Side-chain replacements in a minibinder against a type I restriction endonuclease subunit

The target is type I restriction endonuclease subunit R from Cyanophyceae, possibly a single domain of it.

Target sequence: MTIEKIDYEELLATYSLTTEAIALLRQHRPYLELMPSMRRPEDSLITVPLPIVRVRKLQANSNSSGFGNIYSSEPMQLPCEVAFLMCDPEWKVKTGREIFVFIHRPGEDLSEILGRWRQTQVILGKEYEWILPLRHQHLLTEGADKIYPLFVLSQDSPDRIRRGLKGAHLPCITQHVLSKEDVVDDLFPQPRSDSFSEVWSEPTAPIEPPEP

Starting binder sequence: GKKKIIEKLDRLIKFFERIIERYKGEDSFIVDIARDSLKAVKEFKKLVEALPDDASDEDIEKVLDELLKQAGGMDPDTQYAVFYMVRLYRILTR

The predicted pose of the binder on its target:
Amino acid sequence: MTIEKIDYEELLATYSLTTEAIALLRQHRPYLELMPSMRRPEDSLITVPLPIVRVRKLQANSNSSGFGNIYSSEPMQLPCEVAFLMCDPEWKVKTGREIFVFIHRPGEDLSEILGRWRQTQVILGKEYEWILPLRHQHLLTEGADKIYPLFVLSQDSPDRIRRGLKGAHLPCITQHVLSKEDVVDDLFPQPRSDSFSEVWSEPTAPIEPPEP
Amino acid sequence: GKKKIIEKLDRLIKFFERIIERYKGEDSFIVDIARDSLKAVKEFKKLVEALPDDASDEDIEKVLDELLKQAGGMDPDTQYAVFYMVRLYRILTR
Repeated sequence: MTIEKIDYEELLATYSLTTEAIALLRQHRPYLELMPSMRRPEDSLITVPLPIVRVRKLQANSNSSGFGNIYSSEPMQLPCEVAFLMCDPEWKVKTGREIFVFIHRPGEDLSEILGRWRQTQVILGKEYEWILPLRHQHLLTEGADKIYPLFVLSQDSPDRIRRGLKGAHLPCITQHVLSKEDVVDDLFPQPRSDSFSEVWSEPTAPIEPPEP
Repeated sequence: GKKKIIEKLDRLIKFFERIIERYKGEDSFIVDIARDSLKAVKEFKKLVEALPDDASDEDIEKVLDELLKQAGGMDPDTQYAVFYMVRLYRILTR
């Protein structure tokens, strides 16, 4: 029997897919309830991996334009893995709610992953606009009214990180992947109140060195 | 070192190839990024292979910086794919 570790790259790719992002949100009901429509869930959420924004330029002069915000010409990469943009499927517009997913990185400690959320808040506390792929150019690029963090840990993440995030009242979910030969529910001791097999239905976990 | 970096780039190439194959039937942005990122990492690998065997980590980072600079003048999807590849590479080589 071989138990394969889910690695960081696999989690990043998985939750960049809308169907898998919805499956992740089903594990955290308060965020699932942010969805504009549960009848058309795949039309209600856009995934933006390794997100990029432009922010309002800080200036020594308070009014260099006087009549509008000046956004930076260079993209700024947010220190999160995926953004989920909530969209109304009927009007095809963003609803002003954005979820930022922080996947635990190899060797990252608690202060570092918390620091990434704090930095995301600092960056997005300025007025910002989205840089979106061409398929989403019809959407308004304005930033959200409210942002929400979601932390994703792997089975290799030290339990200290999960406890620290819980102590800070930050939502986190631990994800497990086994080889398709060896899936057994009792190998996932974390609470999985409504766990479904979407993550486990035949993902081929790569055979890679478990380090780092 | 140059040899260790090439091993990491081969890991990234295999990763993008897996994503393309696994999700090829999906109409998904991540598949589109993976295709363009695969091209970018293959180009990056060729540039690293062309460096002298004693090339420093700083020499390799200069190649990345040039790729990022060139991507800044390209269409949004290509720019996104290059940024994706570079960001993932830097995360995995830390």

Every structure and effect reported here rests on a computed prediction of the interface, not on measurement.

The first candidate, Q79Y on the binder's helix 4, came out level with the start in the prediction. Gln79 had only grazed the target's Pro75, and tyrosine merely brushed Pro75 and Ile52, while binder Tyr84 lost its packing on target Pro49. The ring apparently sat too far out to bury much surface, and it was not kept.

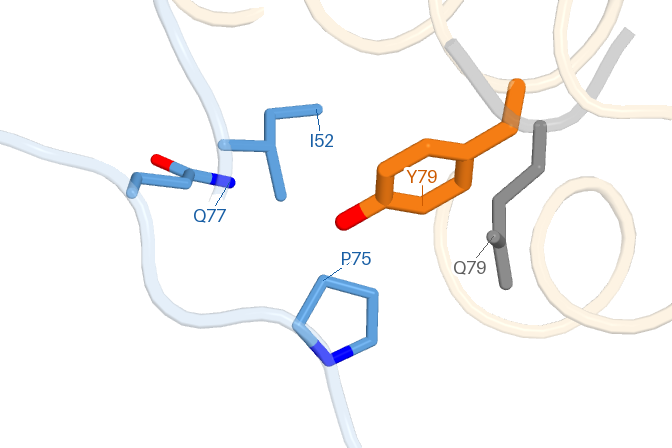
Q79Y near target Ile52, Pro75 and Gln77, with the old side chain in gray, the new one in orange and target residues in blue. Throughout, dashed lines are the polar contacts of just the one model drawn; only those that persist from model to model count as bonds in the text.

R18T, on helix 1, made no real difference to the calculation. Arg18 had formed a salt bridge with target Glu10, whereas the short, neutral threonine made no lasting contact. That bridge may have been dispensable because binder Arg22 also paired with Glu10. The start remained the working design.

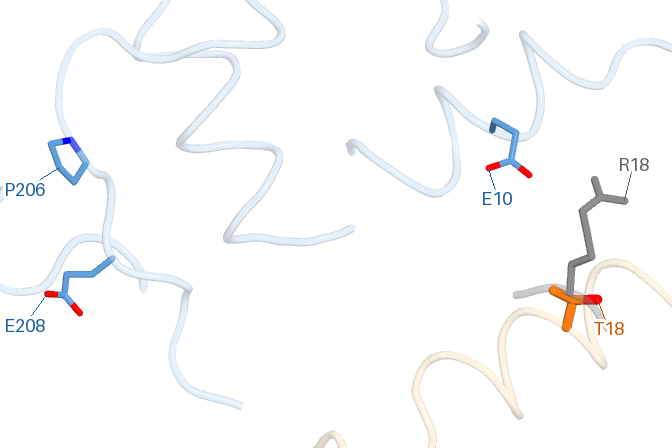
R18T with target Glu10, Pro206 and Glu208.

I30L, on helix 2, was strongly favored by the calculation. Ile30 had rested against target Ser16 and Leu17, and leucine reached Ala13 as well. Binder Ile33 and Tyr80 also gained packing on target Pro49 and Val48, respectively, though binder Arg87 lost a backbone hydrogen bond to target Leu78. Leucine branches farther from the backbone than isoleucine and generally suits helices better, which may have helped it settle against this target helix. This became the working design.

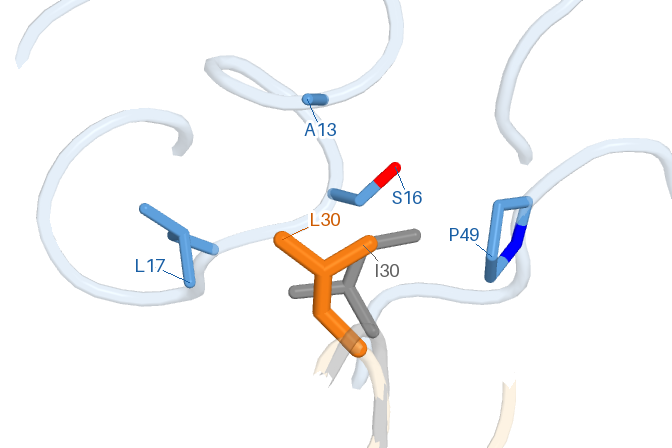
I30L with target Ala13, Ser16, Leu17 and Pro49.

E26K+F29Y+V41A fell far behind the working design in the prediction and was dropped. Glu26, in a binder loop, had skimmed target Leu17, and lysine had no steady partner. On helix 2, Tyr29 lay against target Pro49, Pro133 and Arg135 just as phenylalanine had, and position 41 was out of contact before and after. These small differences did not explain the loss or single out a cause.

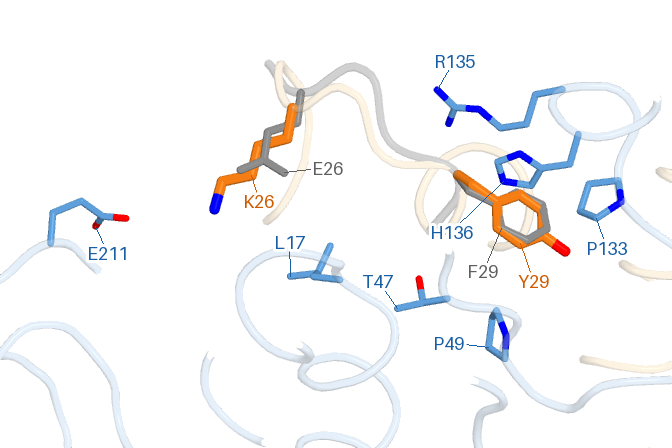
F29Y and E26K with target residues including Leu17, Pro49, Pro133 and Arg135.

D27Q+Y80I+F83V was heavily disfavored by the calculation. Neutral glutamine gave up the salt bridge from the binder's loop residue Asp27 to target Arg135. On helix 4, Ile80 kept target Ile52 and Pro133 but lost Val48 and, lacking a hydroxyl, the hydrogen bond to the Pro49 backbone. Val83 held on to target Gln77 but exchanged Pro75 for Ile52. Any of these could have contributed, and none was kept.

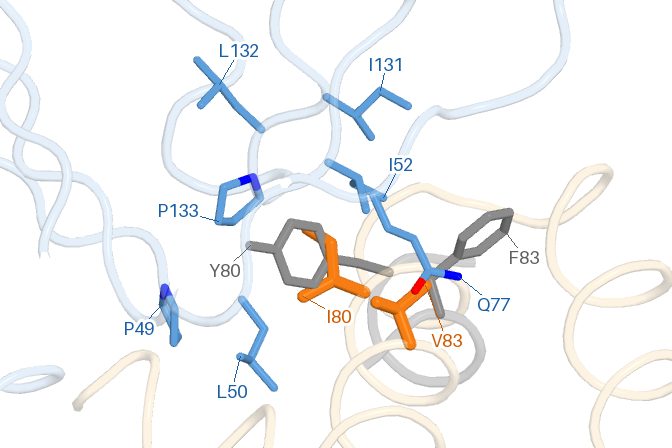
Y80I and F83V with target residues including Pro49, Ile52, Gln77 and Pro133.

F83L alone also came out far behind. The binder's phenylalanine had covered target Pro75 and Gln77, while leucine reached only Ile52. Both aliphatic replacements at this position lost Pro75, suggesting that the site needs the reach and flat face of a ring, which packs well against proline. Phe83 stayed.

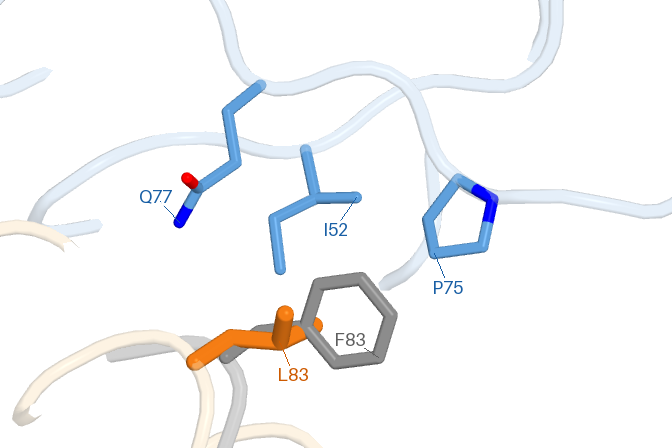
F83L with target Ile52, Pro75 and Gln77.

The calculation strongly disfavored F29Y on its own. The helix 2 ring still met target Pro133 and Arg135 but no longer Pro49, while binder Arg87 regained its hydrogen bond to the target's Leu78 backbone. This replacement could have accounted for the setback with E26K+F29Y+V41A. However, Tyr29 had kept Pro49 there, so losing that contact was not a full explanation. The working design was unchanged.

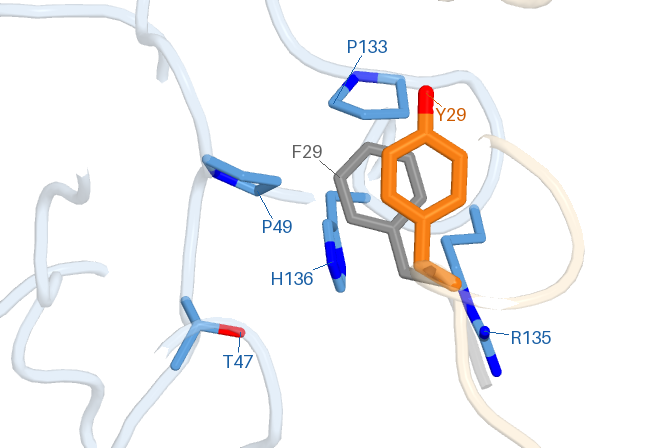
F29Y with target Thr47, Pro49, Pro133, Arg135 and His136.

F15H+D77N+L88F landed well behind in the prediction and was discarded. On helix 1, His15 kept target Glu9 but lost Ala13. On helix 4, Asn77 preserved the aspartate's packing and backbone hydrogen bond with target Leu134, and Phe88 pressed on target Glu9 and Leu12, where leucine had only lightly met Tyr8, Leu12 and Leu50. The binder shifted, gaining hydrogen bonds elsewhere but losing the salt bridges from its Arg11 and Arg18 to target Glu9 and Glu10. Extra bulk at 88 may have displaced helix 1, though no candidate isolated that effect.

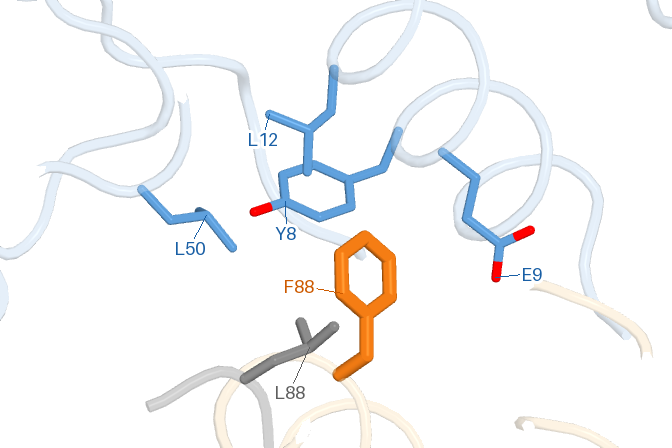
L88F with target Tyr8, Glu9, Leu12 and Leu50.

F16R, on helix 1, was sharply disfavored by the calculation. Neither side chain had a steady target contact, yet the binder moved. Its Phe15, Arg18 and Ile19 lost their contacts with target Glu9, Glu10 and Ala13, respectively, and its Ile19 and Tyr23 met Phe196 in the target's C-terminal stretch. The effect seemed indirect, with the new charge finding no partner in this pose. The candidate was set aside.

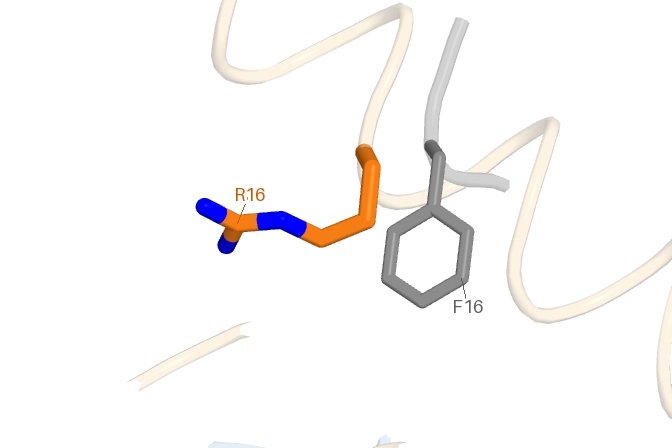
F16R, with the old binder laid onto the new pose and no target residue close enough to draw.

R11I+F15V+R87Y came out about even with the working design, despite a shifted pose. Ile11 traded a salt bridge with target Glu9 for packing on Met1 and Phe188, and Val15 left target Glu9 and Ala13 for Met1. On helix 4, Arg87 had packed on target Leu50 and Gln77 close to the like-charged Arg105. Tyrosine removed that potential repulsion, kept Leu50 and hydrogen bonded to target Tyr8, Glu81 and Arg105. Gains and losses may have cancelled, and the set was not carried forward.

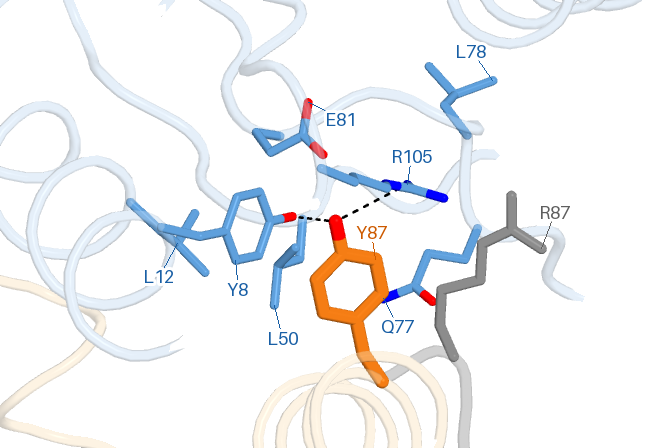
R87Y with target residues including Tyr8, Leu50, Glu81 and Arg105.

S28E, in the loop before helix 2, put the binder far behind in the prediction. Serine had lightly touched target Leu17 and Arg135. Glutamate only grazed Arg135, and the binder's Asp27 and Asp32 both lost their salt bridges to that arginine. Another acid between them probably disturbed an already suitable arrangement, so Ser28 stayed.

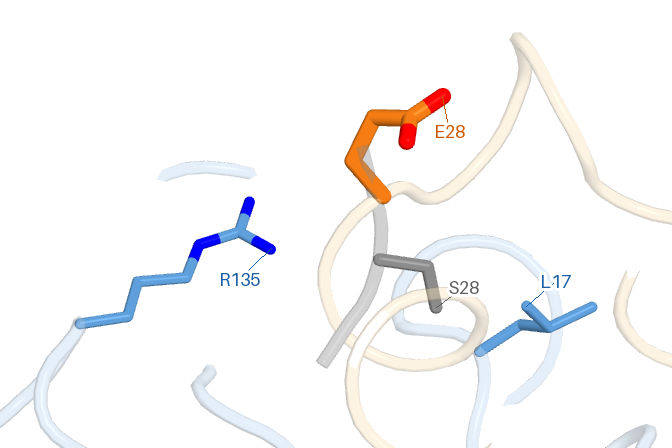
S28E with target Leu17 and Arg135.

G72E, on helix 3, was neither favored nor disfavored. Glycine had made no lasting target contact, and glutamate came near the like-charged target Glu74, while binder Arg87 gained a hydrogen bond to target Gln77. This peripheral position seemed to tolerate the charge, but the working design stayed as it was.

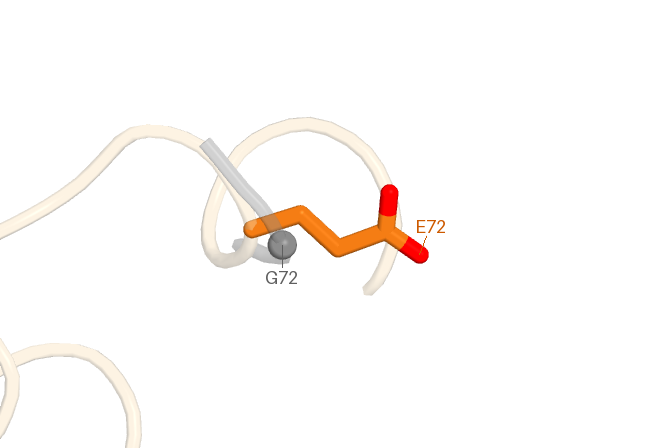
G72E, with no target residue close enough to draw.

L30Y was disfavored by the calculation. Tyrosine kept the leucine's contacts with target Ala13, Ser16 and Leu17 and added Pro49, so touching more of the target was not enough. Taken with the isoleucine result, this suggested that shape matters here and that a rigid ring fits less comfortably than leucine, which was retained.

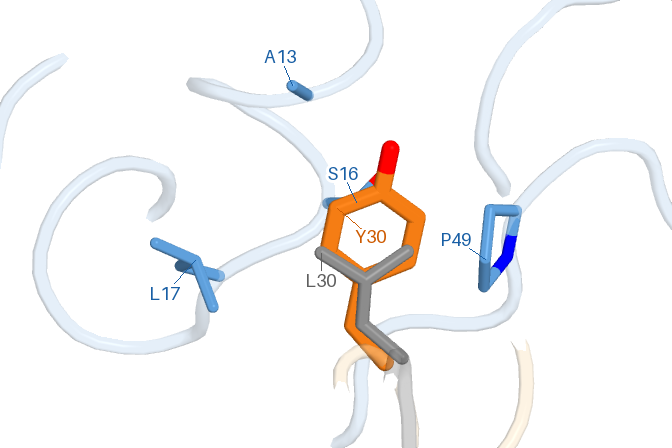
L30Y with target Ala13, Ser16, Leu17 and Pro49.

F16R+F29Y+G72E came out ahead in the prediction and became the working design. Where Phe16 had made no steady contact, Arg16 now formed a salt bridge with target Glu9. Tyr29 kept the phenylalanine's packing on target Pro49, Pro133 and Arg135, and Glu72, unlike glycine, brushed target Pro75. Binder Arg11 and Phe15 gained packing on target Met1 and Glu10, respectively, and the backbone of binder Leu92 hydrogen bonded to target Lys5. Singly, F16R and F29Y had been strongly disfavored and G72E neutral, so the gain belonged to the combination. The new bridge plausibly helped, but the contacts did not show why it formed only in this setting.

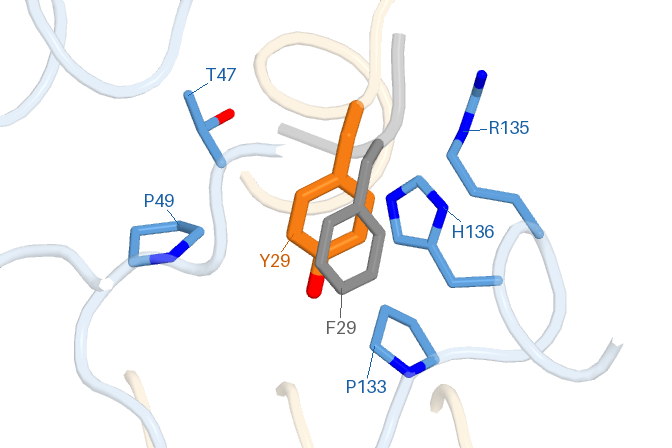
F29Y, from the combined candidate, with target Thr47, Pro49, Pro133, Arg135 and His136.

Y84D, on helix 4, was strongly disfavored by the calculation and was not kept. Tyrosine had packed on target Pro49 and Leu50, whereas aspartate retained only Leu50. The binder shifted, and its Arg11, Phe15 and Tyr23 lost their packing on target Met1, Glu10 and Leu17, respectively. Putting a short, charged side chain against this nonpolar patch probably removed a support for the whole pose.

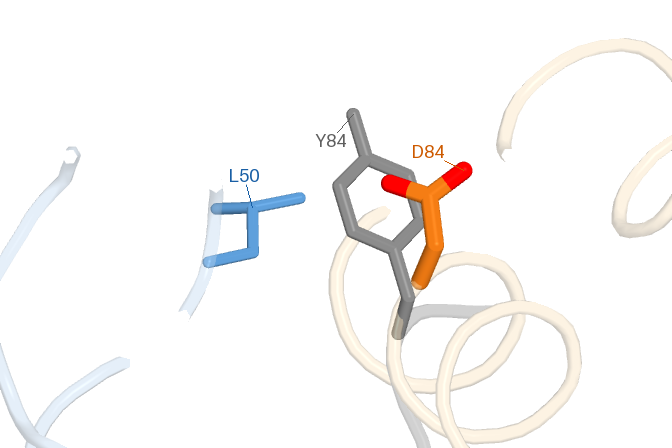
Y84D near target Leu50, with the old binder laid onto the new pose.

The best design overall carried F16R+F29Y+L30Y's first two replacements together with I30L and G72E, making it F16R+F29Y+I30L+G72E relative to the start. It came out far ahead of the starting binder, with a confidently predicted interface.

Final binder sequence: GKKKIIEKLDRLIKFRERIIERYKGEDSYLVDIARDSLKAVKEFKKLVEALPDDASDEDIEKVLDELLKQAEGMDPDTQYAVFYMVRLYRILTR

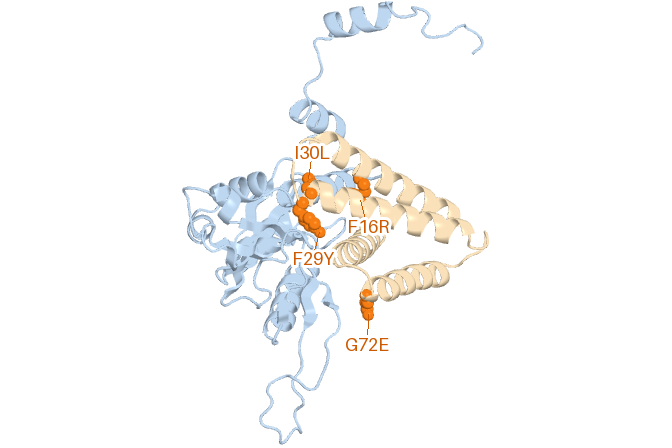
The final complex, with the target in pale blue, the binder in pale orange and side chains that differ from the start as orange spheres.

Against this target, the predictions favor a hydrophobic center with well-placed charges around it. Binder position 30 did best with leucine against target Ala13, Ser16 and Leu17. On helix 4, they favor aromatic rings: Phe83 against target Pro75 and Gln77, and Tyr84 against Pro49 and Leu50. Binder Tyr80, with its hydrogen bond to the target's Pro49 backbone, also looks worth keeping, though it was never changed alone. Around this center, the best model paired binder Asp27 and Asp32 with target Arg135, and binder Arg16 and Arg22 with target Glu9 and Glu10, respectively.

The predictions argue against smaller aliphatic residues at binder position 83, aspartate at 84, tyrosine at 30 and an extra acid at 28, while positions 18, 72 and 79 tolerated the replacements tried. Arg16 and Tyr29 were favored only together and alongside Glu72, so the calculation supports carrying them as a set.